User: The surface this antibody Fv covers on a bacterial DUF2200 domain-containing protein is mostly helical and rich in glutamate, with an adjoining patch near the C-terminus.

The target: MHRLFTMSFATIYPLYVQKVERKGHTREELNEVLEWLTGFDEAALERHIAAGTTVQELFEDAQLNPNASLITGVICGIRVEEIEDPLMQKIRYMDKLVDELARGKKMTSILRAA

The starting Fv: VH: QVQLQESGPGLVKPSETLSLTCTVSGFSVYYSSFHWVRQAPGKGLEWLGVINYSGKAYYNTPFTSRLTISVDTSKNQFSLKLSSVTAADTAVYYCARGYVSYLKHWGQGTLVTVSS VL: EIVLTQSPDFQSVTPKEKVTITCRASQSVDDSLHWYQQKPDQSPKLLIKHAALSISGIPSRFSGSGSGTDFTLTINSLEAEDAATYYCQQYSGGYLTFGQGTKLEIK

The predicted pose of the binder on its target:
Amino acid sequence: MHRLFTMSFATIYPLYVQKVERKGHTREELNEVLEWLTGFDEAALERHIAAGTTVQELFEDAQLNPNASLITGVICGIRVEEIEDPLMQKIRYMDKLVDELARGKKMTSILRAA
Amino acid sequence: QVQLQESGPGLVKPSETLSLTCTVSGFSVYYSSFHWVRQAPGKGLEWLGVINYSGKAYYNTPFTSRLTISVDTSKNQFSLKLSSVTAADTAVYYCARGYVSYLKHWGQGTLVTVSS
Amino acid sequence: EIVLTQSPDFQSVTPKEKVTITCRASQSVDDSLHWYQQKPDQSPKLLIKHAALSISGIPSRFSGSGSGTDFTLTINSLEAEDAATYYCQQYSGGYLTFGQGTKLEIK
């Protein structure tokens, strides 16, 4: 079992906030990206942030956006579209989108349209 | 479920202060920004200003000398005061919740008539 | 101040037709432009966010396009219930502006 799977989302989320805010983006922009990926509404996302939900549990509860498969490119030295473990791929999708926001990509590029 | 409801007097005399309250339910005002928008009869939407979670307010330029927006977190409410009103301030007044850069939730609006 | 200019101000259209409404910004707003529908005696409702992104619960006949200064709202196969006024909106530098509105009548 990969260590990431049992990490609390409450531990990861502040790191994401710091990453995007350092680049002049907002917590609300981050939340909109996360909501798009996971299918959570605002209330559900906030509950998972507060509740100590593990990353594995988060994605078990999620309804992954059907356009998530349009996410491609490198994060952490690996191409996300080539990741075979479904849970690891979902985690790296999340990492990739947050990185795109921090790098200043437009919302229409980040939130893949069907 | 987020709901916003405007309340206040429907009639205000010229030169007096228009005062409105927006009551928020299903969400805490602590974690959001809130806007006031008005619409004169038969006219378009006009943004008045915003208050963010920290209590900082930003006002549209024509209103900077007359407009105050405030928040009461204990009542989950935010308020508008517009001083020295004239007939030109007759409008439907909306409160709205900001999200990212758009207005995600809107109140039903309340008509305020400025008439002697 | 960023001025948003919509075109046309008013349009009378037949049901089932395609309608295009434009919004031009006086300076670039990137993709931070949003569209609202306001039916008579109702508050505005968000239709399209970030120029082109759909909103859950909005019929698929509504679509948006554009970036920078030139934006378009498209309504494919108009329905009678689409009789409304449509507004574009931007929010940058702490200031929010609306376009002047486009009124659609169905007939």

How should I read the comparisons?

Expert: Every structure and binding verdict here comes from computation rather than measurement. Each mutant is compared with the parent, the best design so far. Binder residues are marked heavy or light and numbered sequentially along each chain; unmarked residues are the target's.

User: Quick check on heavy F27->N and V100->K with light H50->W and L53->Y: gain, loss, or wash?

Expert: A large predicted loss. In the parent, heavy V100 rests against E28, E29 and E32, light H50 hydrogen-bonds to E32, and light L53 meets T108 and L111. Larger side chains may crowd these sites, but the mutant has no reliable pose to inspect.

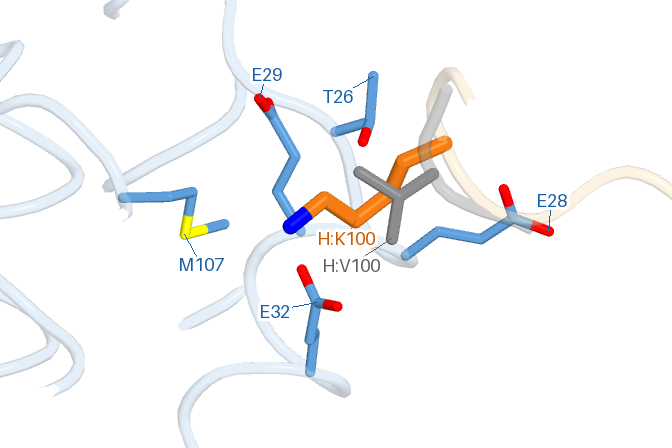
Heavy V100->K overlaid on the parent's pose near E28, E29 and E32, with the old side chain gray, the new orange and target residues blue. Each close-up shows one of several predicted models, with close polar atoms joined by dashes; the text counts only contacts that most of the models share.

User: Your verdict on heavy R97->A and G98->Y: help, hindrance, or neither?

Expert: A severe hindrance, as modelled, leaving the binder's placement uncertain. Alanine cannot keep heavy R97's salt bridge to E42, and tyrosine adds a ring where glycine only grazes E28. Either could be responsible.

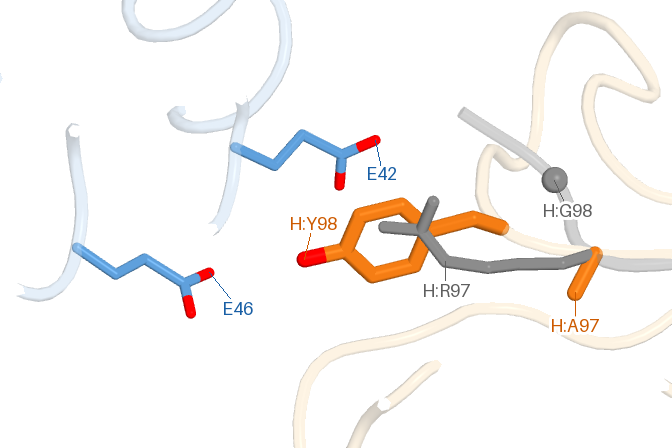
Heavy R97->A and G98->Y overlaid on the parent's pose, with E42 and E46.

User: Would heavy F27->N, Y31->A, R97->N and Y99->K hurt the binder's grip?

Expert: Yes, predicted binding weakens sharply. This removes the arginine paired with E42 and the heavy Y99 side chain that hydrogen-bonds to E35; the other two rings touch only lightly. No trustworthy complex emerges to explain more.

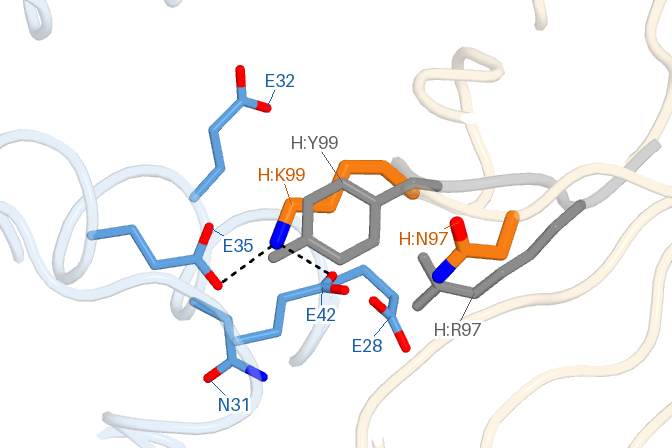
Heavy Y99->K and R97->N, with E28, E35 and E42.

User: Heavy K104->H with light D31->S and L53->V: gain, loss, or wash?

Expert: A large computed loss, without a dependable pose. Heavy K104 forms a salt bridge with E42, which a mostly neutral histidine would struggle to replace. Light D31 hydrogen-bonds to T108 and the backbone of M107 and T108, an arrangement serine may not sustain.

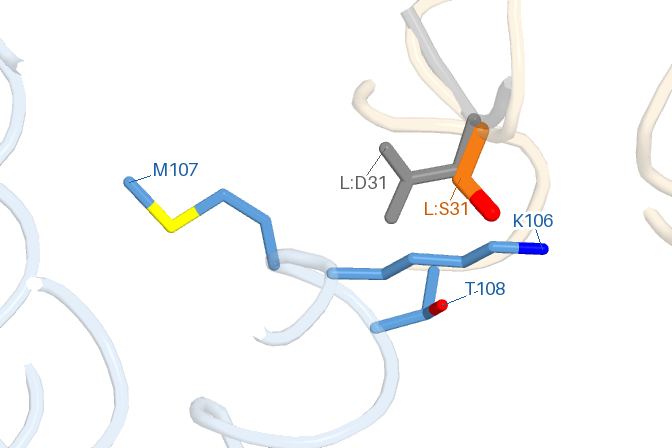
Light D31->S overlaid on the parent's pose, with K106, M107 and T108.

User: Do heavy Y30->D, Y31->F and V100->S help, hinder, or neither?

Expert: They help in the prediction, and this becomes the parent. Heavy S100 hydrogen-bonds to E32, which valine's side chain cannot do. Heavy F31 settles against E46, whereas the tyrosine only skimmed E28, and heavy D30 just reaches R27. Heavy S33 also gains hydrogen bonds to E28, so the benefit may be spread across both loops.

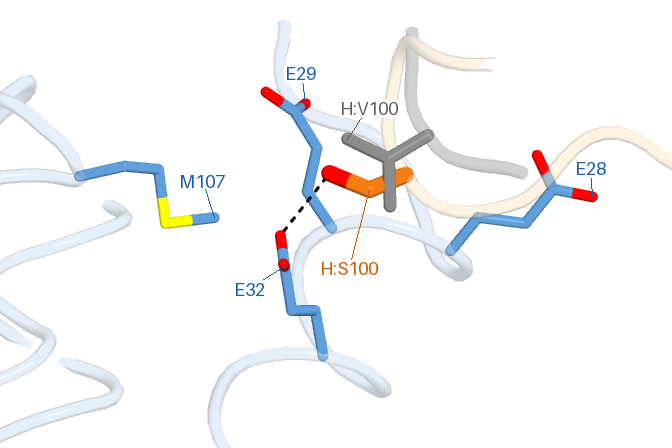
Heavy V100->S, with E28, E29 and E32.

User: Would heavy Y58->N with light A52->I and L53->Y loosen the grip?

Expert: No, modelled binding improves, and all three carry forward. Light I52 reaches T108, where alanine had no steady contact. Light Y53 keeps leucine's packing against T108 and L111 and hydrogen-bonds to their backbone. Fuller coverage of this patch is a plausible cause, since heavy position 58 makes no lasting contact either way.

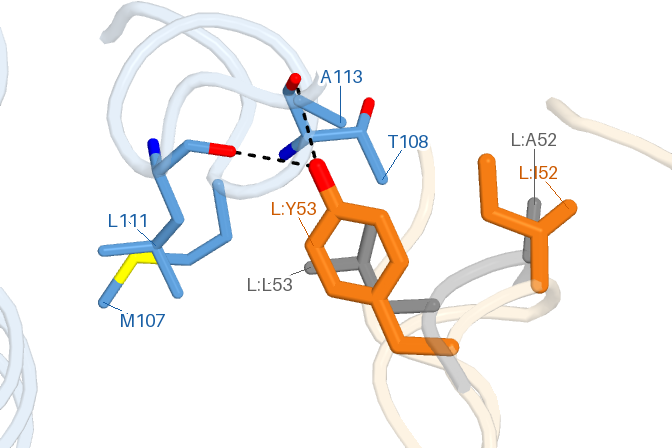
Light A52->I and L53->Y, with T108 and L111.

User: Quick check on heavy F27->N and Y53->D: gain, loss, or wash?

Expert: A large predicted loss. Heavy D53 gains a salt bridge to R27 but gives up tyrosine's packing there and its hydrogen bond to E21. Heavy N27 merely brushes E42, where phenylalanine lay against it. The new charge pair apparently cannot repay what is lost.

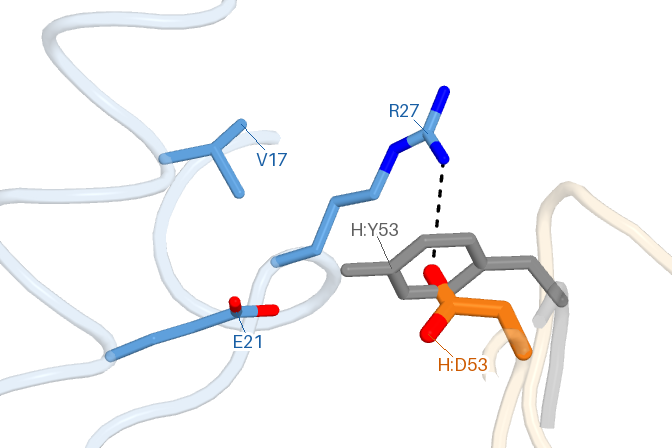
Heavy Y53->D, with V17, E21 and R27.

User: What is your verdict on heavy G98->Q with light Y53->F?

Expert: A help to predicted binding, giving a new parent. Heavy Q98 lies against E28, which glycine hardly reached. Light F53 loses the hydroxyl's hydrogen bonds but still covers T108 and L111, suggesting those bonds are dispensable.

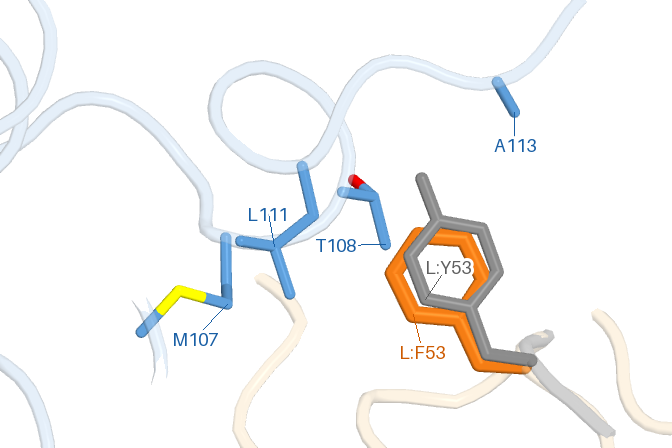
Light Y53->F, with T108 and L111.

User: Would heavy Y99->R with light K49->F hurt binding?

Expert: Yes, it is expected to weaken. Heavy R99 forms salt bridges with E35 and E42, both of which tyrosine already contacted, but heavy K104 loses its own to E42. Light F49 also forfeits lysine's bridge to E32. Charge pairs seem to be relocated with little benefit.

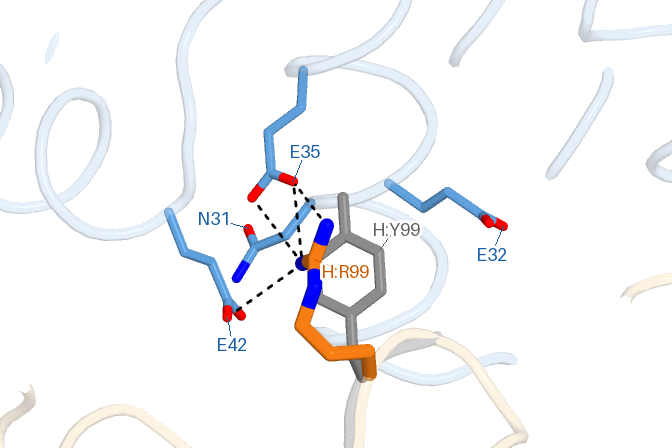
Heavy Y99->R, with E32, E35 and E42.

User: Heavy Y53->S, Y99->L, S100->G and H105->R: gain, loss, or wash?

Expert: A computed gain, and all four join the parent. Heavy R105 turns a glancing contact with E42 into a salt bridge. Heavy L99 fits against N31, E32 and E35 without tyrosine's hydrogen bond. Heavy G100 drops serine's bond to E32 but keeps the backbone bond to E28, while heavy S53 loses E21 and scarcely meets R27. The added positive charge suits this acidic face, though no substitution can take sole credit.

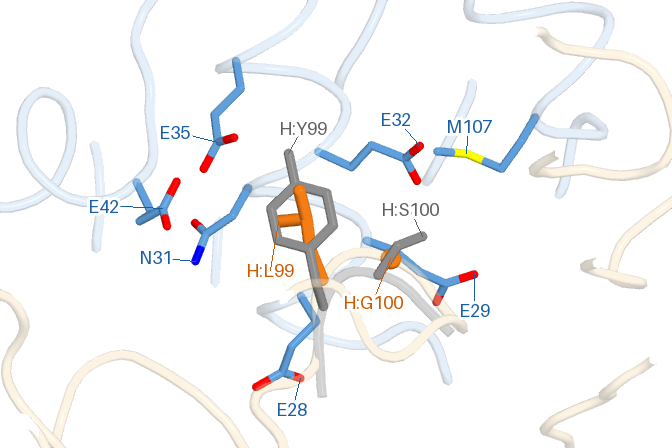
Heavy Y99->L and S100->G, with E28, N31, E32 and E35.

User: Are heavy D30->Y, L99->Y and Y102->H a help, a hindrance, or neither?

Expert: A hindrance, by prediction. Heavy H102 loses tyrosine's hydrogen bond and packing with E32, a likely cost. Heavy Y99 regains its bond to E35 but lacks leucine's contact with N31, and heavy position 30 keeps its backbone bond to R27.

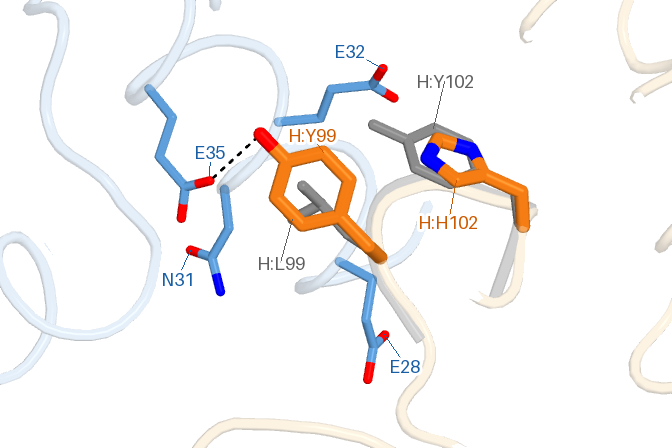
Heavy L99->Y and Y102->H, with N31, E32 and E35.

User: Would heavy S28->N and G100->K with light D31->T hurt the grip?

Expert: Yes, badly in the model, which finds no convincing pose. Heavy G100 lies backbone to backbone with E28, perhaps leaving too little room for lysine, and light T31 may disrupt aspartate's bonds around T108. Heavy S28 bonds to E46 through its backbone, so its replacement is harder to judge.

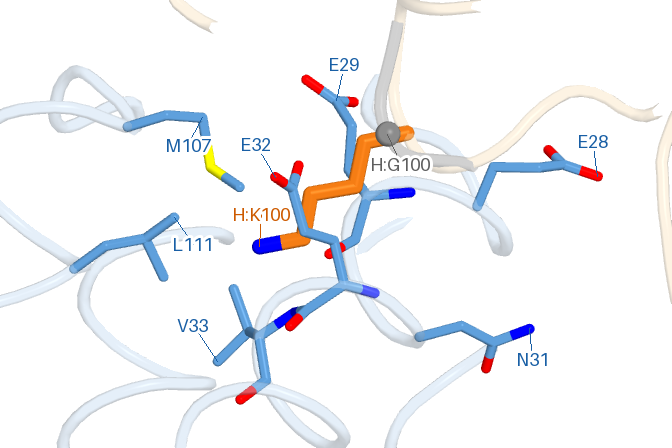
Heavy G100->K overlaid on the parent's pose, with E28, E29 and E32.

User: Heavy Q98->K with light K49->N: gain, loss, or wash?

Expert: A predicted loss. Heavy K98 keeps the packing against E28 and adds a salt bridge, while light N49 gives up the bridge to E32. Both mutants lacking light K49 fall behind despite new charge pairs elsewhere, which suggests this lysine matters.

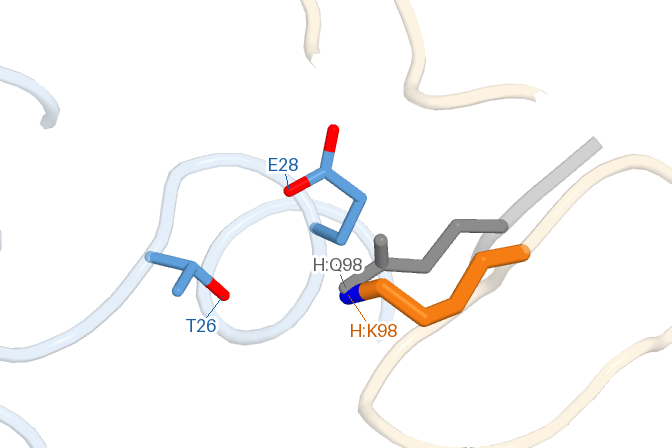
Heavy Q98->K, with T26 and E28.

User: Your verdict on heavy Q98->H and L99->R with light D31->F?

Expert: A major hindrance to computed binding. Phenylalanine cannot reproduce light D31's side-chain hydrogen bonding, and the heavy substitutions replace residues fitted against E28, N31, E32 and E35. With no credible pose, the cause stays open.

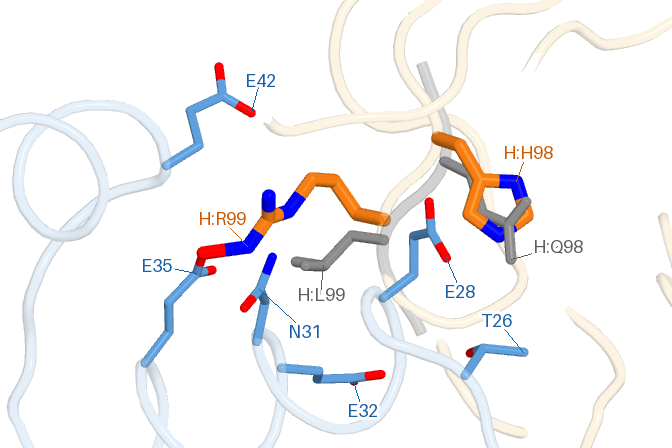
Heavy Q98->H and L99->R overlaid on the parent's pose, with E28, E32 and E35.

User: Would heavy R105->K with light H50->V weaken the hold?

Expert: Yes, that is the prediction. Heavy K105 keeps the charge but loses the salt bridge to E42, perhaps through shorter reach, and heavy K104's bridge there goes too. Light V50 still touches M107 but cannot make histidine's hydrogen bond to E32.

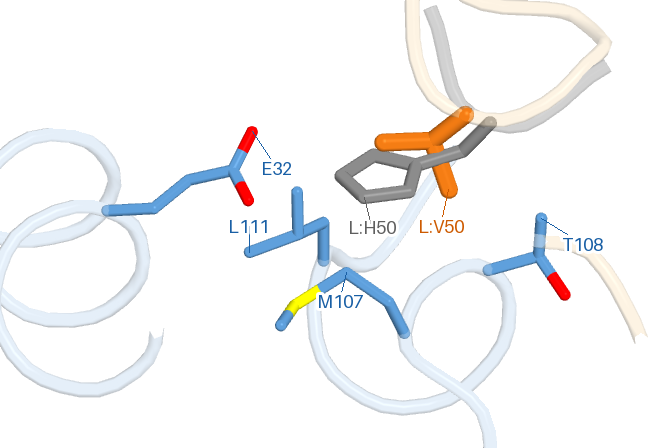
Light H50->V, with E32 and M107.

User: Heavy F27->S, Q98->Y and G100->Q: gain, loss, or wash?

Expert: A large modelled loss. Serine removes the ring resting on E42, while the other two add bulk beside E28. Crowding is plausible, but the mutant cannot be placed reliably enough to tell.

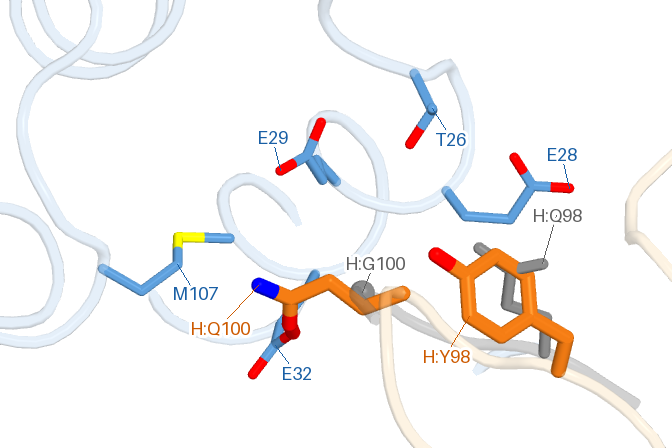
Heavy Q98->Y and G100->Q overlaid on the parent's pose, with E28, E29 and E32.

User: Which design comes out best?

Expert: The parent formed when heavy Y53->S, Y99->L, S100->G and H105->R come in, which is predicted to bind far better than the start. It also carries heavy D30, F31, N58 and Q98, and light I52 and F53.

Its sequence: VH: QVQLQESGPGLVKPSETLSLTCTVSGFSVDFSSFHWVRQAPGKGLEWLGVINSSGKANYNTPFTSRLTISVDTSKNQFSLKLSSVTAADTAVYYCARQLGSYLKRWGQGTLVTVSS VL: EIVLTQSPDFQSVTPKEKVTITCRASQSVDDSLHWYQQKPDQSPKLLIKHAIFSISGIPSRFSGSGSGTDFTLTINSLEAEDAATYYCQQYSGGYLTFGQGTKLEIK

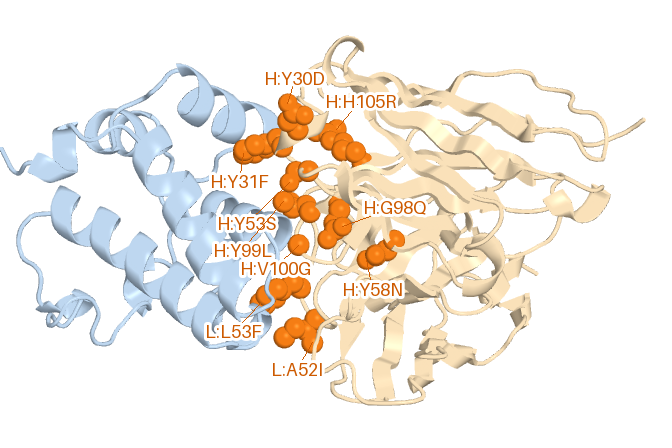
The final complex, with the target pale blue, the binder pale orange and side chains differing from the start as orange spheres.

User: So what does this target want from a binder?

Expert: The predictions favor well-placed positive charges: heavy R97, K104 and R105 around E42, with heavy K104 also reaching E35, and light K49 at E32. Heavy Y102 and light H50 add hydrogen bonds to E32, and light D31 bonds to M107 and T108.

They also favor nonpolar packing, with heavy F27 on E42, heavy F31 among Y13, L45, E46 and I49, heavy L99 along N31, E32 and E35, and light I52 and F53 over the T108 patch. Beside E28, they prefer glutamine at heavy 98 and a small residue at heavy 100.

They disfavor rings at heavy 98, positive charge at heavy 99, long side chains at heavy 100, and replacing heavy F27, heavy R97, light D31 or light K49. Because the substitutions come in groups, each of these preferences is an inference.